Student: The target is a DUF4232 domain-containing protein from Mycobacterium: MGHRGVTLIFTLAGGAEPCTIAGYAGVDSGAGGPLVHARPTPRGYLGGLPAGVNVAPAVILSISTQGQAIVEGIAVDGEGKPCPTYTDLLVNPPGTTNVVTVSATIEACELQVHPVTAV

The starting nanobody, numbered sequentially, is: QVQLQESGGGLVQAGGSLTLSCAVSGLTISNYTMGWFRQAPGKEREFVAAILRNSDRTYYTDSVKGRFTISRDNAKNTVFLQMNSLKPEDTAVYYCAAGNFFGVIMIQNPDPFTYWGQGTQVTVSS

Backbone model:
Amino acid sequence: MGHRGVTLIFTLAGGAEPCTIAGYAGVDSGAGGPLVHARPTPRGYLGGLPAGVNVAPAVILSISTQGQAIVEGIAVDGEGKPCPTYTDLLVNPPGTTNVVTVSATIEACELQVHPVTAV
Amino acid sequence: QVQLQESGGGLVQAGGSLTLSCAVSGLTISNYTMGWFRQAPGKEREFVAAILRNSDRTYYTDSVKGRFTISRDNAKNTVFLQMNSLKPEDTAVYYCAAGNFFGVIMIQNPDPFTYWGQGTQVTVSS
Repeated sequence: MGHRGVTLIFTLAGGAEPCTIAGYAGVDSGAGGPLVHARPTPRGYLGGLPAGVNVAPAVILSISTQGQAIVEGIAVDGEGKPCPTYTDLLVNPPGTTNVVTVSATIEACELQVHPVTAV
Repeated sequence: QVQLQESGGGLVQAGGSLTLSCAVSGLTISNYTMGWFRQAPGKEREFVAAILRNSDRTYYTDSVKGRFTISRDNAKNTVFLQMNSLKPEDTAVYYCAAGNFFGVIMIQNPDPFTYWGQGTQVTVSS
């Protein structure tokens, strides 16, 4: 299917107070090709929020709990050409504008991001 | 001084099993995300498995799911990789790694892991 999946882990810094995140991280492609903005996986689709859910579940970040989000690369080109391979992703946690660069290797023409879940 | 020492590698026939061990000193493994990576000749180091700090949550590369199991024994400060149904394509040097990362990382990427063992060779003959 040309799908590529990478797993982002959201971790609370040592000594920080517990906090809550919910919903979708912002994810943009970094170095390696044209800018791709990840779309949230649609509601009711595999990996997305259930249909009819208006409020994403809260995920607590603490010393003992972390968050996870899957970023899915779709390596489909309508002309049969290879998609670029990116070497990082630009990520902002849900509900924030602070962008961090995450080293990641992903081949993609399109990106989707799943909602954050507790792990 | 932090040391990660892998053992348990060797030559095994296809379909066989091996258990790799990673004995750790200088840090407490329960406070670290522990991982196994492998590198075959002429290839880049690739993710095999990880177990999150303070958690039983595990991750595996697709090619080993259902065959490999990562675990840890906190009392012995040791991480294990149980490898079953081994295939020739599993032939590689296997590395144990530890990371106590903060913020956002990709679990499959070796870069966030700060401490590495020296590796143990696994060779699977057909």

Tutor: All structures and binding effects here are computed, not measured.

Student: The binder's Asn54 hydrogen-bonds to target Ile63's backbone, and its Val104 touches target Leu8, Phe10, Val100 and Val102. Is binding preserved, improved or reduced by changing asparagine 54 to arginine and valine 104 to isoleucine?

Tutor: Improved, the predictions say, so this variant becomes the parent. Arg54 trades the bond for contact with target Ser64. Ile104 also reaches target Val91 and Pro93, plausibly filling a hydrophobic patch better, though either replacement could be responsible.

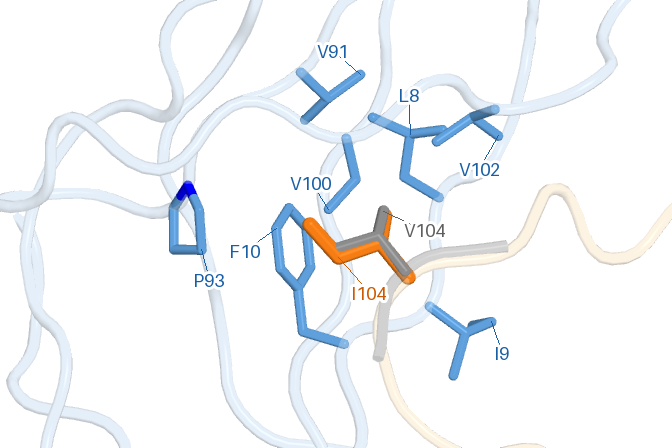
Valine 104 to isoleucine near target Phe10, Val91 and Pro93, with the old side chain gray, the new orange and target residues blue. Dashes in these pictures mark polar contacts in a single prediction; the text follows the consensus of the predictions, so the two can differ.

Student: How do methionine 106, glutamine 108 and aspartate 111, each to threonine, look? Met106 touches target Val6 and Ala104, Gln108 hydrogen-bonds to target Thr7, and Asp111 grazes target Ser103.

Tutor: Poor; predicted binding deteriorates. Thr106 bonds to target Ser103's backbone, but the other threonines make no lasting contact, and binder Ile107 loses target Thr7. Shorter side chains probably loosen this stretch.

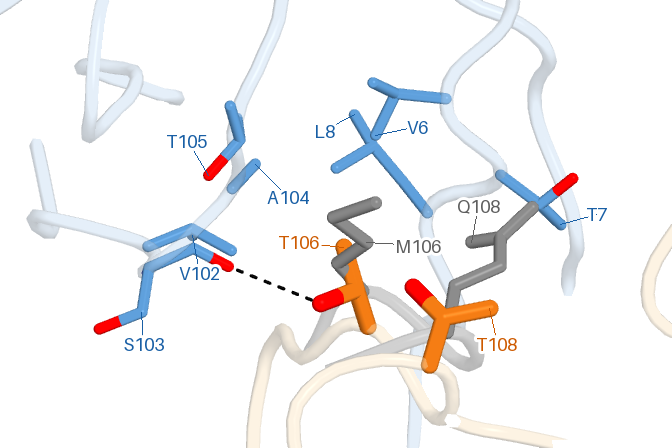
Threonines replacing Met106 and Gln108, near target Val6, Thr7 and Ser103.

Student: Would arginine 54 to serine and glutamine 108 to aspartate compromise the hold? They contact target Ser64 and Thr7, respectively.

Tutor: Yes, severely, as modelled. Ser54 keeps its contact, but Asp108 loses the hydrogen bonds, perhaps because it is too short.

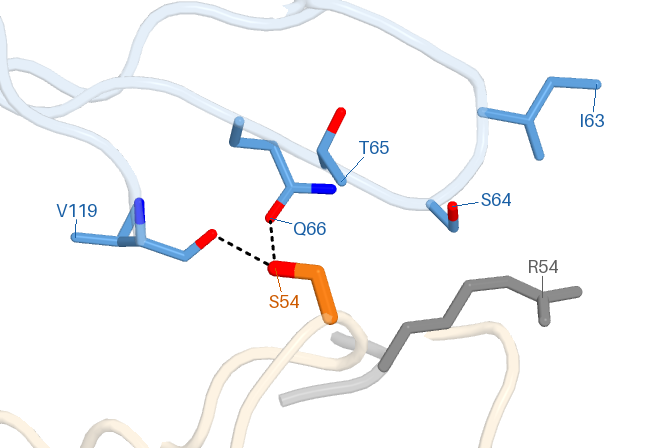
Arginine 54 to serine beside target Ser64.

Student: What follows phenylalanine 101 to leucine, isoleucine 104 to valine and aspartate 111 to glutamate? The old residues meet target Thr11, the hydrophobic patch and, faintly, target Ser103.

Tutor: Predicted binding falls sharply. No reliable arrangement emerges, so contacts cannot explain it.

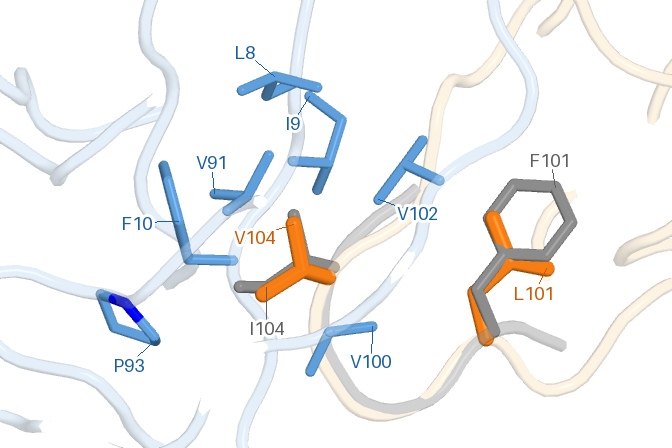
Valine 104 and leucine 101 as replacements, near target Ile9 and Phe10.

Student: How about leucine 52 to threonine, phenylalanine 102 to tyrosine and isoleucine 107 to threonine? Leu52 touches target Ile9, Gln66 and Val119; Phe102, target Ala13 and Gly14; Ile107, target Thr7 and Ile9.

Tutor: Very poor in the model, with no settled placement. Both threonines may be too polar beside target Ile9.

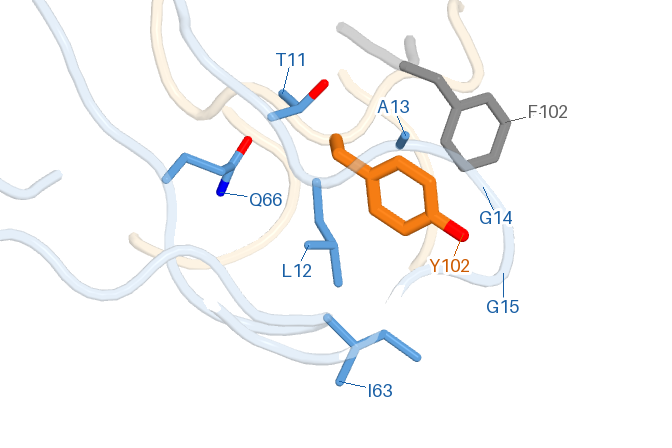
Phenylalanine 102 to tyrosine, overlaid on the parent's pose near target Ala13 and Gly14.

Student: Would tyrosine 59 to tryptophan, methionine 106 to phenylalanine and isoleucine 107 to arginine weaken the hold? Tyr59 bonds to target Gln68 and, like Ile107, touches target Thr7 and Ile9; Met106 meets target Val6.

Tutor: Greatly, by prediction, leaving the docking uncertain. Extra bulk or charge may not fit here.

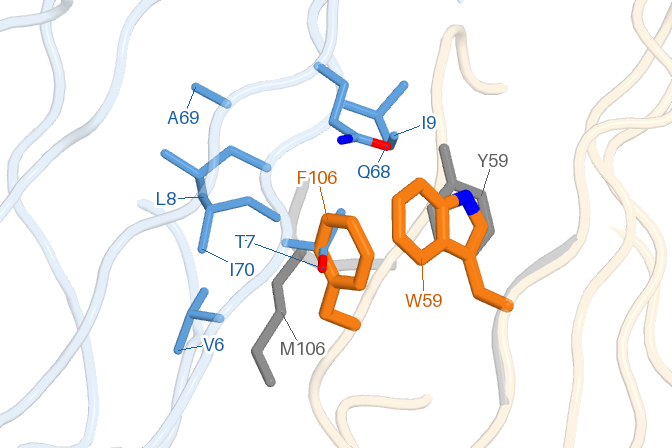
Replacements Phe106 and Trp59 on the parent's pose, near target Val6 and Gln68.

Student: What happens with glycine 103 to proline, methionine 106 to glutamate and asparagine 109 to leucine? Gly103 pairs backbones with target Thr11, Met106 touches target Val6, and Asn109 bonds to target Ser103.

Tutor: Computed binding is much reduced, with no trustworthy complex. Proline cannot donate a backbone hydrogen bond, and glutamate brings charge to a nonpolar site; either might matter.

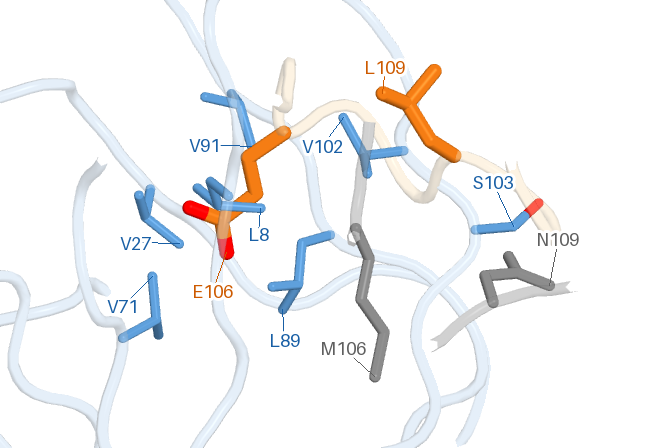
Replacements Glu106 and Leu109 on the parent's pose, near target Leu8 and Ser103.

Student: How do phenylalanine 102 to lysine and glycine 103 to leucine look? The originals meet target Ala13, Gly14 and Thr11.

Tutor: Predicted binding deteriorates badly, and the placement is unresolved. The loop may need the aromatic ring, glycine's flexibility, or both.

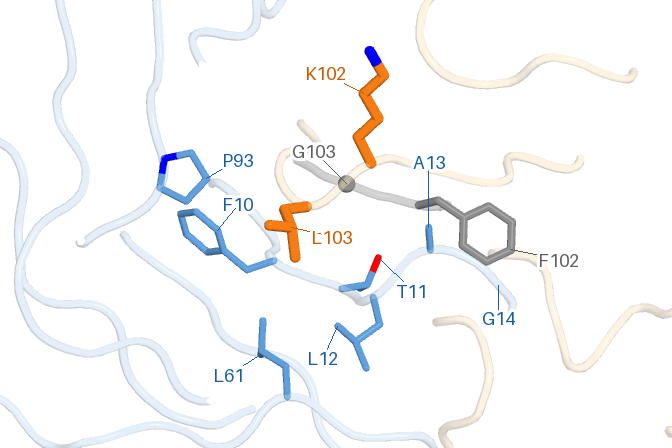
Replacements Lys102 and Leu103 near target Thr11 and Ala13.

Student: Would methionine 106 to isoleucine alone compromise the hold? Met106 rests against target Val6 and Ala104.

Tutor: Unlikely; the predicted hold tightens, making this the parent. Ile106 adds target Leu8 and Val102, and binder Gln108 now touches target Val6. The branched side chain seems to fit between these strands better.

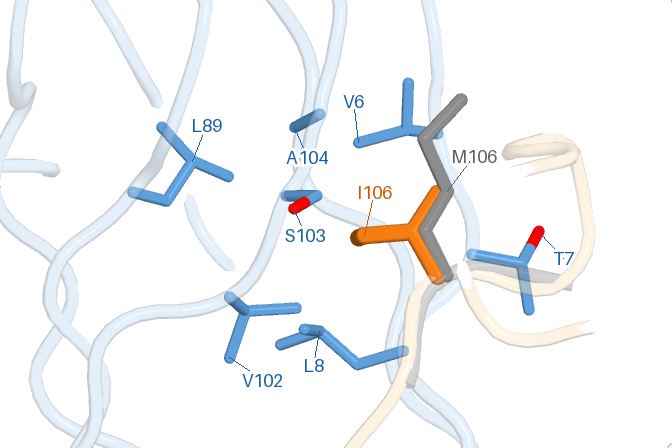
Methionine 106 to isoleucine among target Val6, Leu8, Val102 and Ala104.

Student: Is binding preserved, improved or reduced by phenylalanine 101 to tyrosine, isoleucine 104 to valine and glutamine 108 to histidine? Phe101 grazes target Thr11, Ile104 occupies the hydrophobic patch, and Gln108 bonds to target Thr7.

Tutor: Greatly reduced, in prediction. Tyr101 settles against target Thr11, but Val104 loses target Pro93 and His108 merely brushes target Gly5. Those losses probably outweigh the gain.

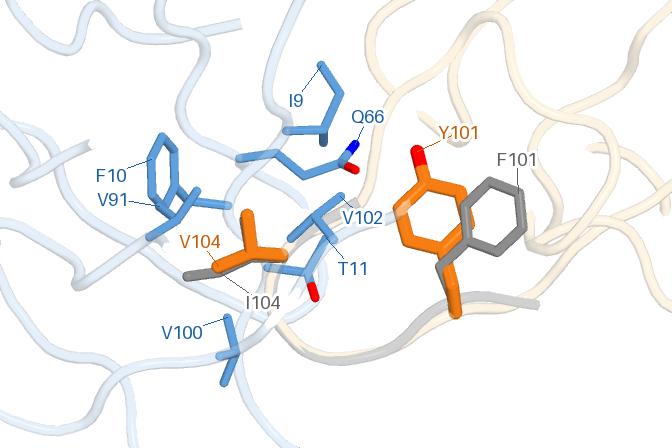
Replacements Val104 and Tyr101 near target Phe10 and Thr11.

Student: How does phenylalanine 101 to leucine look alone, given that faint contact with target Thr11?

Tutor: Very poor; modelled binding drops steeply. Leucine grazes the same residue, so the contacts offer no explanation.

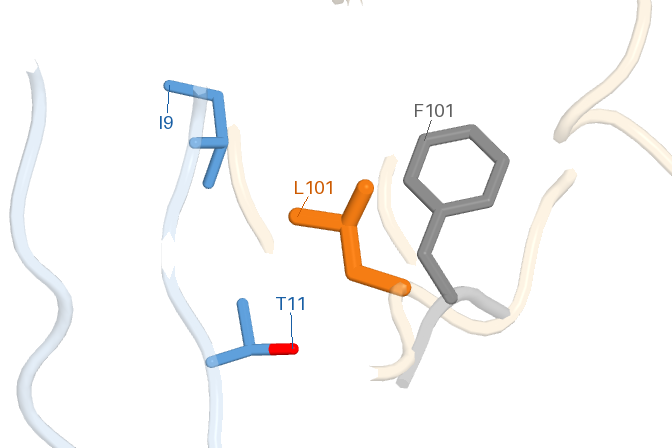
Phenylalanine 101 to leucine beside target Ile9 and Thr11.

Student: Would tyrosine 59 to asparagine, phenylalanine 102 to asparagine and aspartate 111 to valine loosen the hold? Tyr59 touches target Thr7, Ile9 and Gln68; Phe102, target Ala13 and Gly14; Asp111, just slightly, target Ser103.

Tutor: Yes, the expected loss is large, with no dependable pose. Removing both rings may sacrifice too much contact surface.

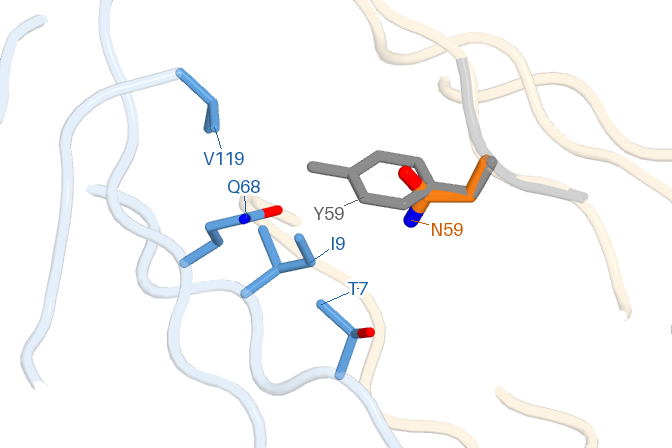
Tyrosine 59 to asparagine on the parent's pose, near target Ile9 and Gln68.

Student: What follows arginine 57 to asparagine, tyrosine 59 to phenylalanine and isoleucine 104 to tyrosine? Arg57 and Tyr59 bond to target Gln68, and Ile104 sits in the hydrophobic patch.

Tutor: Much weaker predicted binding, and no clear docking. Phenylalanine lacks the bonding hydroxyl, and tyrosine may overcrowd the patch.

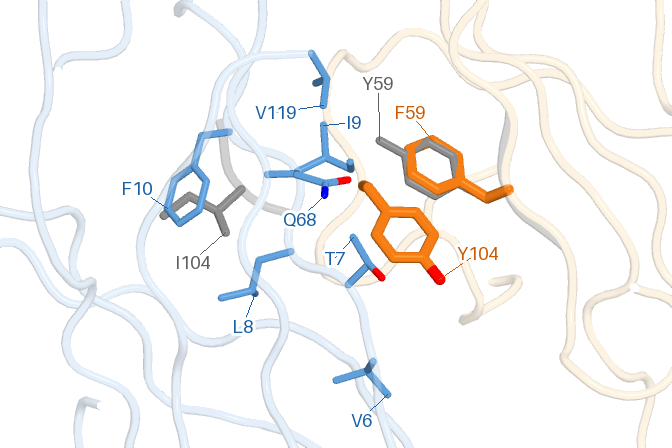
Replacements Tyr104 and Phe59 on the parent's pose, near target Phe10 and Gln68.

Student: How do phenylalanine 101 to leucine, isoleucine 105 to valine and aspartate 111 to arginine look? Ile105 touches and pairs backbones with target Ile9; the others graze target Thr11 and Ser103.

Tutor: Promising: predicted binding improves, and this becomes the parent. Val105 keeps the pairing, Arg111 bonds to target Ser103, Leu101 makes a backbone bond with target Thr11, and binder Phe102 now touches that residue too. Since leucine alone fared badly, its effect apparently depends on the accompanying replacements.

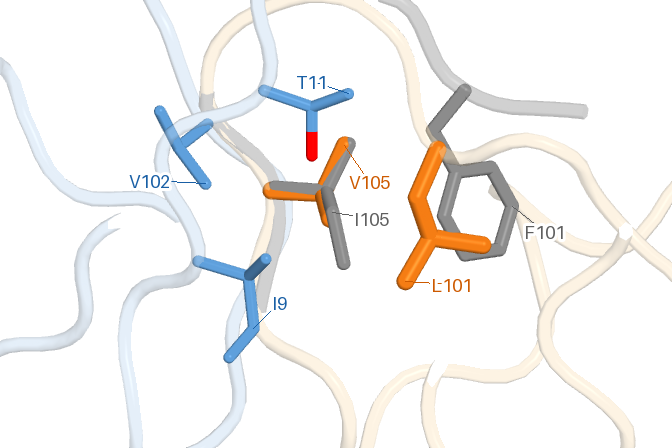
Replacements Val105 and Leu101 near target Ile9 and Thr11.

Student: Would isoleucine 106 to serine, isoleucine 107 to valine and asparagine 109 to serine compromise the hold? Ile106 lies between target Val6 and Val102, Ile107 pairs with target Thr7, and Asn109 bonds to target Ser103.

Tutor: Yes, badly, the model suggests. Ser109 still bonds to target Ser103, but Ser106 and Val107 only skim the surface, and binder Gln108 loses a bond to target Thr7. Lost hydrophobic bulk is the likely cause.

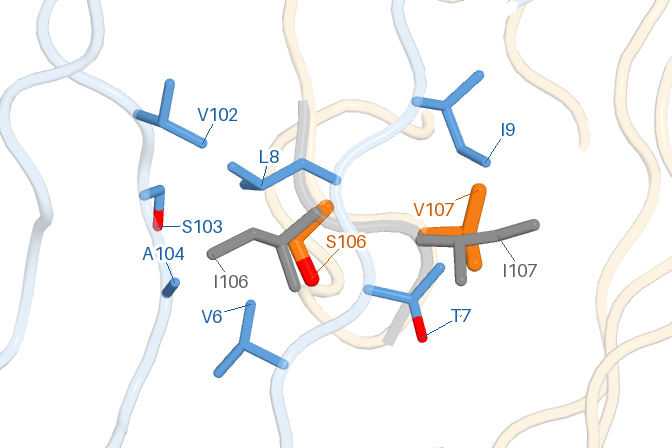
Replacements Ser106 and Val107 near target Val6, Thr7 and Ile9.

Student: What happens with arginine 54 to leucine and glutamine 108 to phenylalanine? Arg54 touches target Ile63 and Ser64, and Gln108 bonds to target Thr7.

Tutor: Predicted binding is greatly reduced, without a credible pose. Phenylalanine cannot reproduce glutamine's side-chain hydrogen bonds, which may contribute.

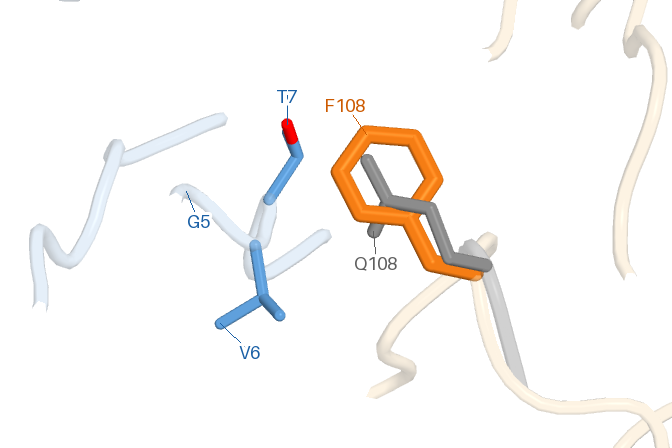
Glutamine 108 to phenylalanine on the parent's pose, near target Val6 and Thr7.

Student: How does isoleucine 106 to leucine look? Ile106 contacts target Val6, Leu8, Val102 and Ala104.

Tutor: Very poor; computed binding falls heavily. Leucine loses target Leu8 and Val102, and binder Gln108 again drops a bond to target Thr7. The two side chains are the same size, so where they branch probably matters.

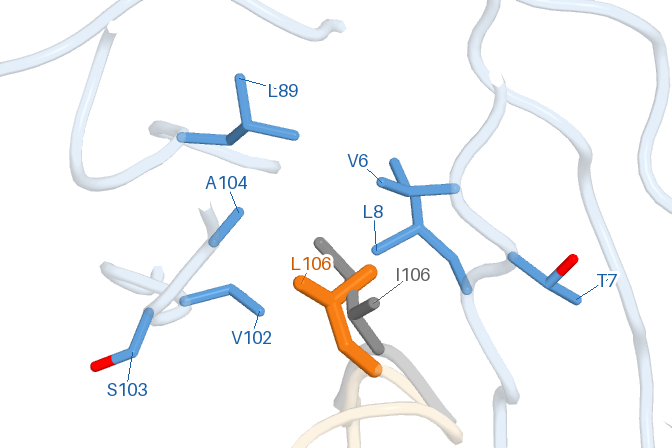
Isoleucine 106 to leucine near target Val6, Leu8 and Val102.

Student: Would arginine 57 to tyrosine, asparagine 109 to serine and phenylalanine 113 to tyrosine compromise the hold? Arg57 touches target Val119, Asn109 bonds to target Ser103, and Phe113 has no consistent contact.

Tutor: Unlikely; the predicted hold tightens, and these replacements are kept. Tyr57 and Ser109 retain those partners, while Tyr113 stays uninvolved. Binder Leu101 gains target Ile9, and Arg111 rests against target Ser103. The fit may be snugger, but no single replacement can be credited.

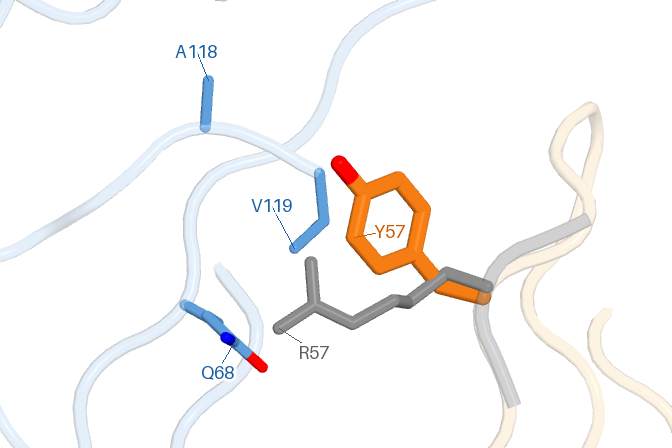
Arginine 57 to tyrosine beside target Val119.

Student: Which design is best overall?

Tutor: This last variant, with a confidently modelled interface and far better predicted binding than the start: QVQLQESGGGLVQAGGSLTLSCAVSGLTISNYTMGWFRQAPGKEREFVAAILRRSDYTYYTDSVKGRFTISRDNAKNTVFLQMNSLKPEDTAVYYCAAGNLFGIVIIQSPRPYTYWGQGTQVTVSS

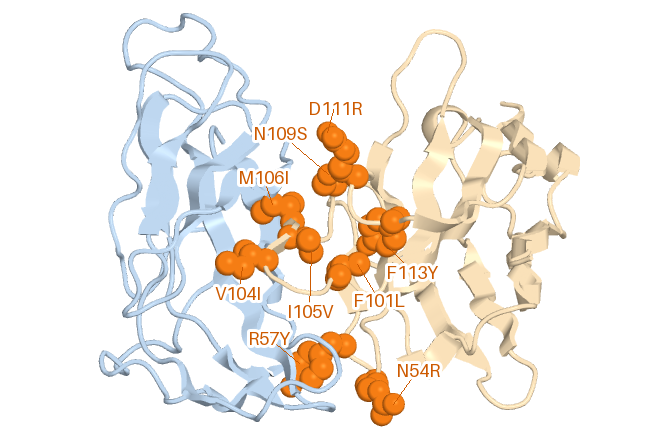
The final complex, target pale blue and binder pale orange, with changed side chains as orange spheres.

Student: What does this target want from a binder?

Tutor: The predictions favor a CDR3 loop lying along the target's strand, with binder Gly103, Val105 and Ile107 pairing backbones with target Thr11, Ile9 and Thr7. Binder positions 104 and 106 favor isoleucine against the hydrophobic surface, with the clearest evidence at 106. Polar binder residues complete the hold: Gln108 at target Thr7, and Ser109 and Arg111 at target Ser103. Around them, binder Phe102 covers target Ala13 and Gly14, Leu52 and Tyr57 meet target Val119, and Tyr59 bonds to target Gln68.

The predictions discourage leucine at 106, and Leu101 without its accompanying replacements. Variants that put polar residues at 106 or 107, or replaced Tyr59, Phe102, Gly103 or Gln108, all fared worse, though always with several replacements at once.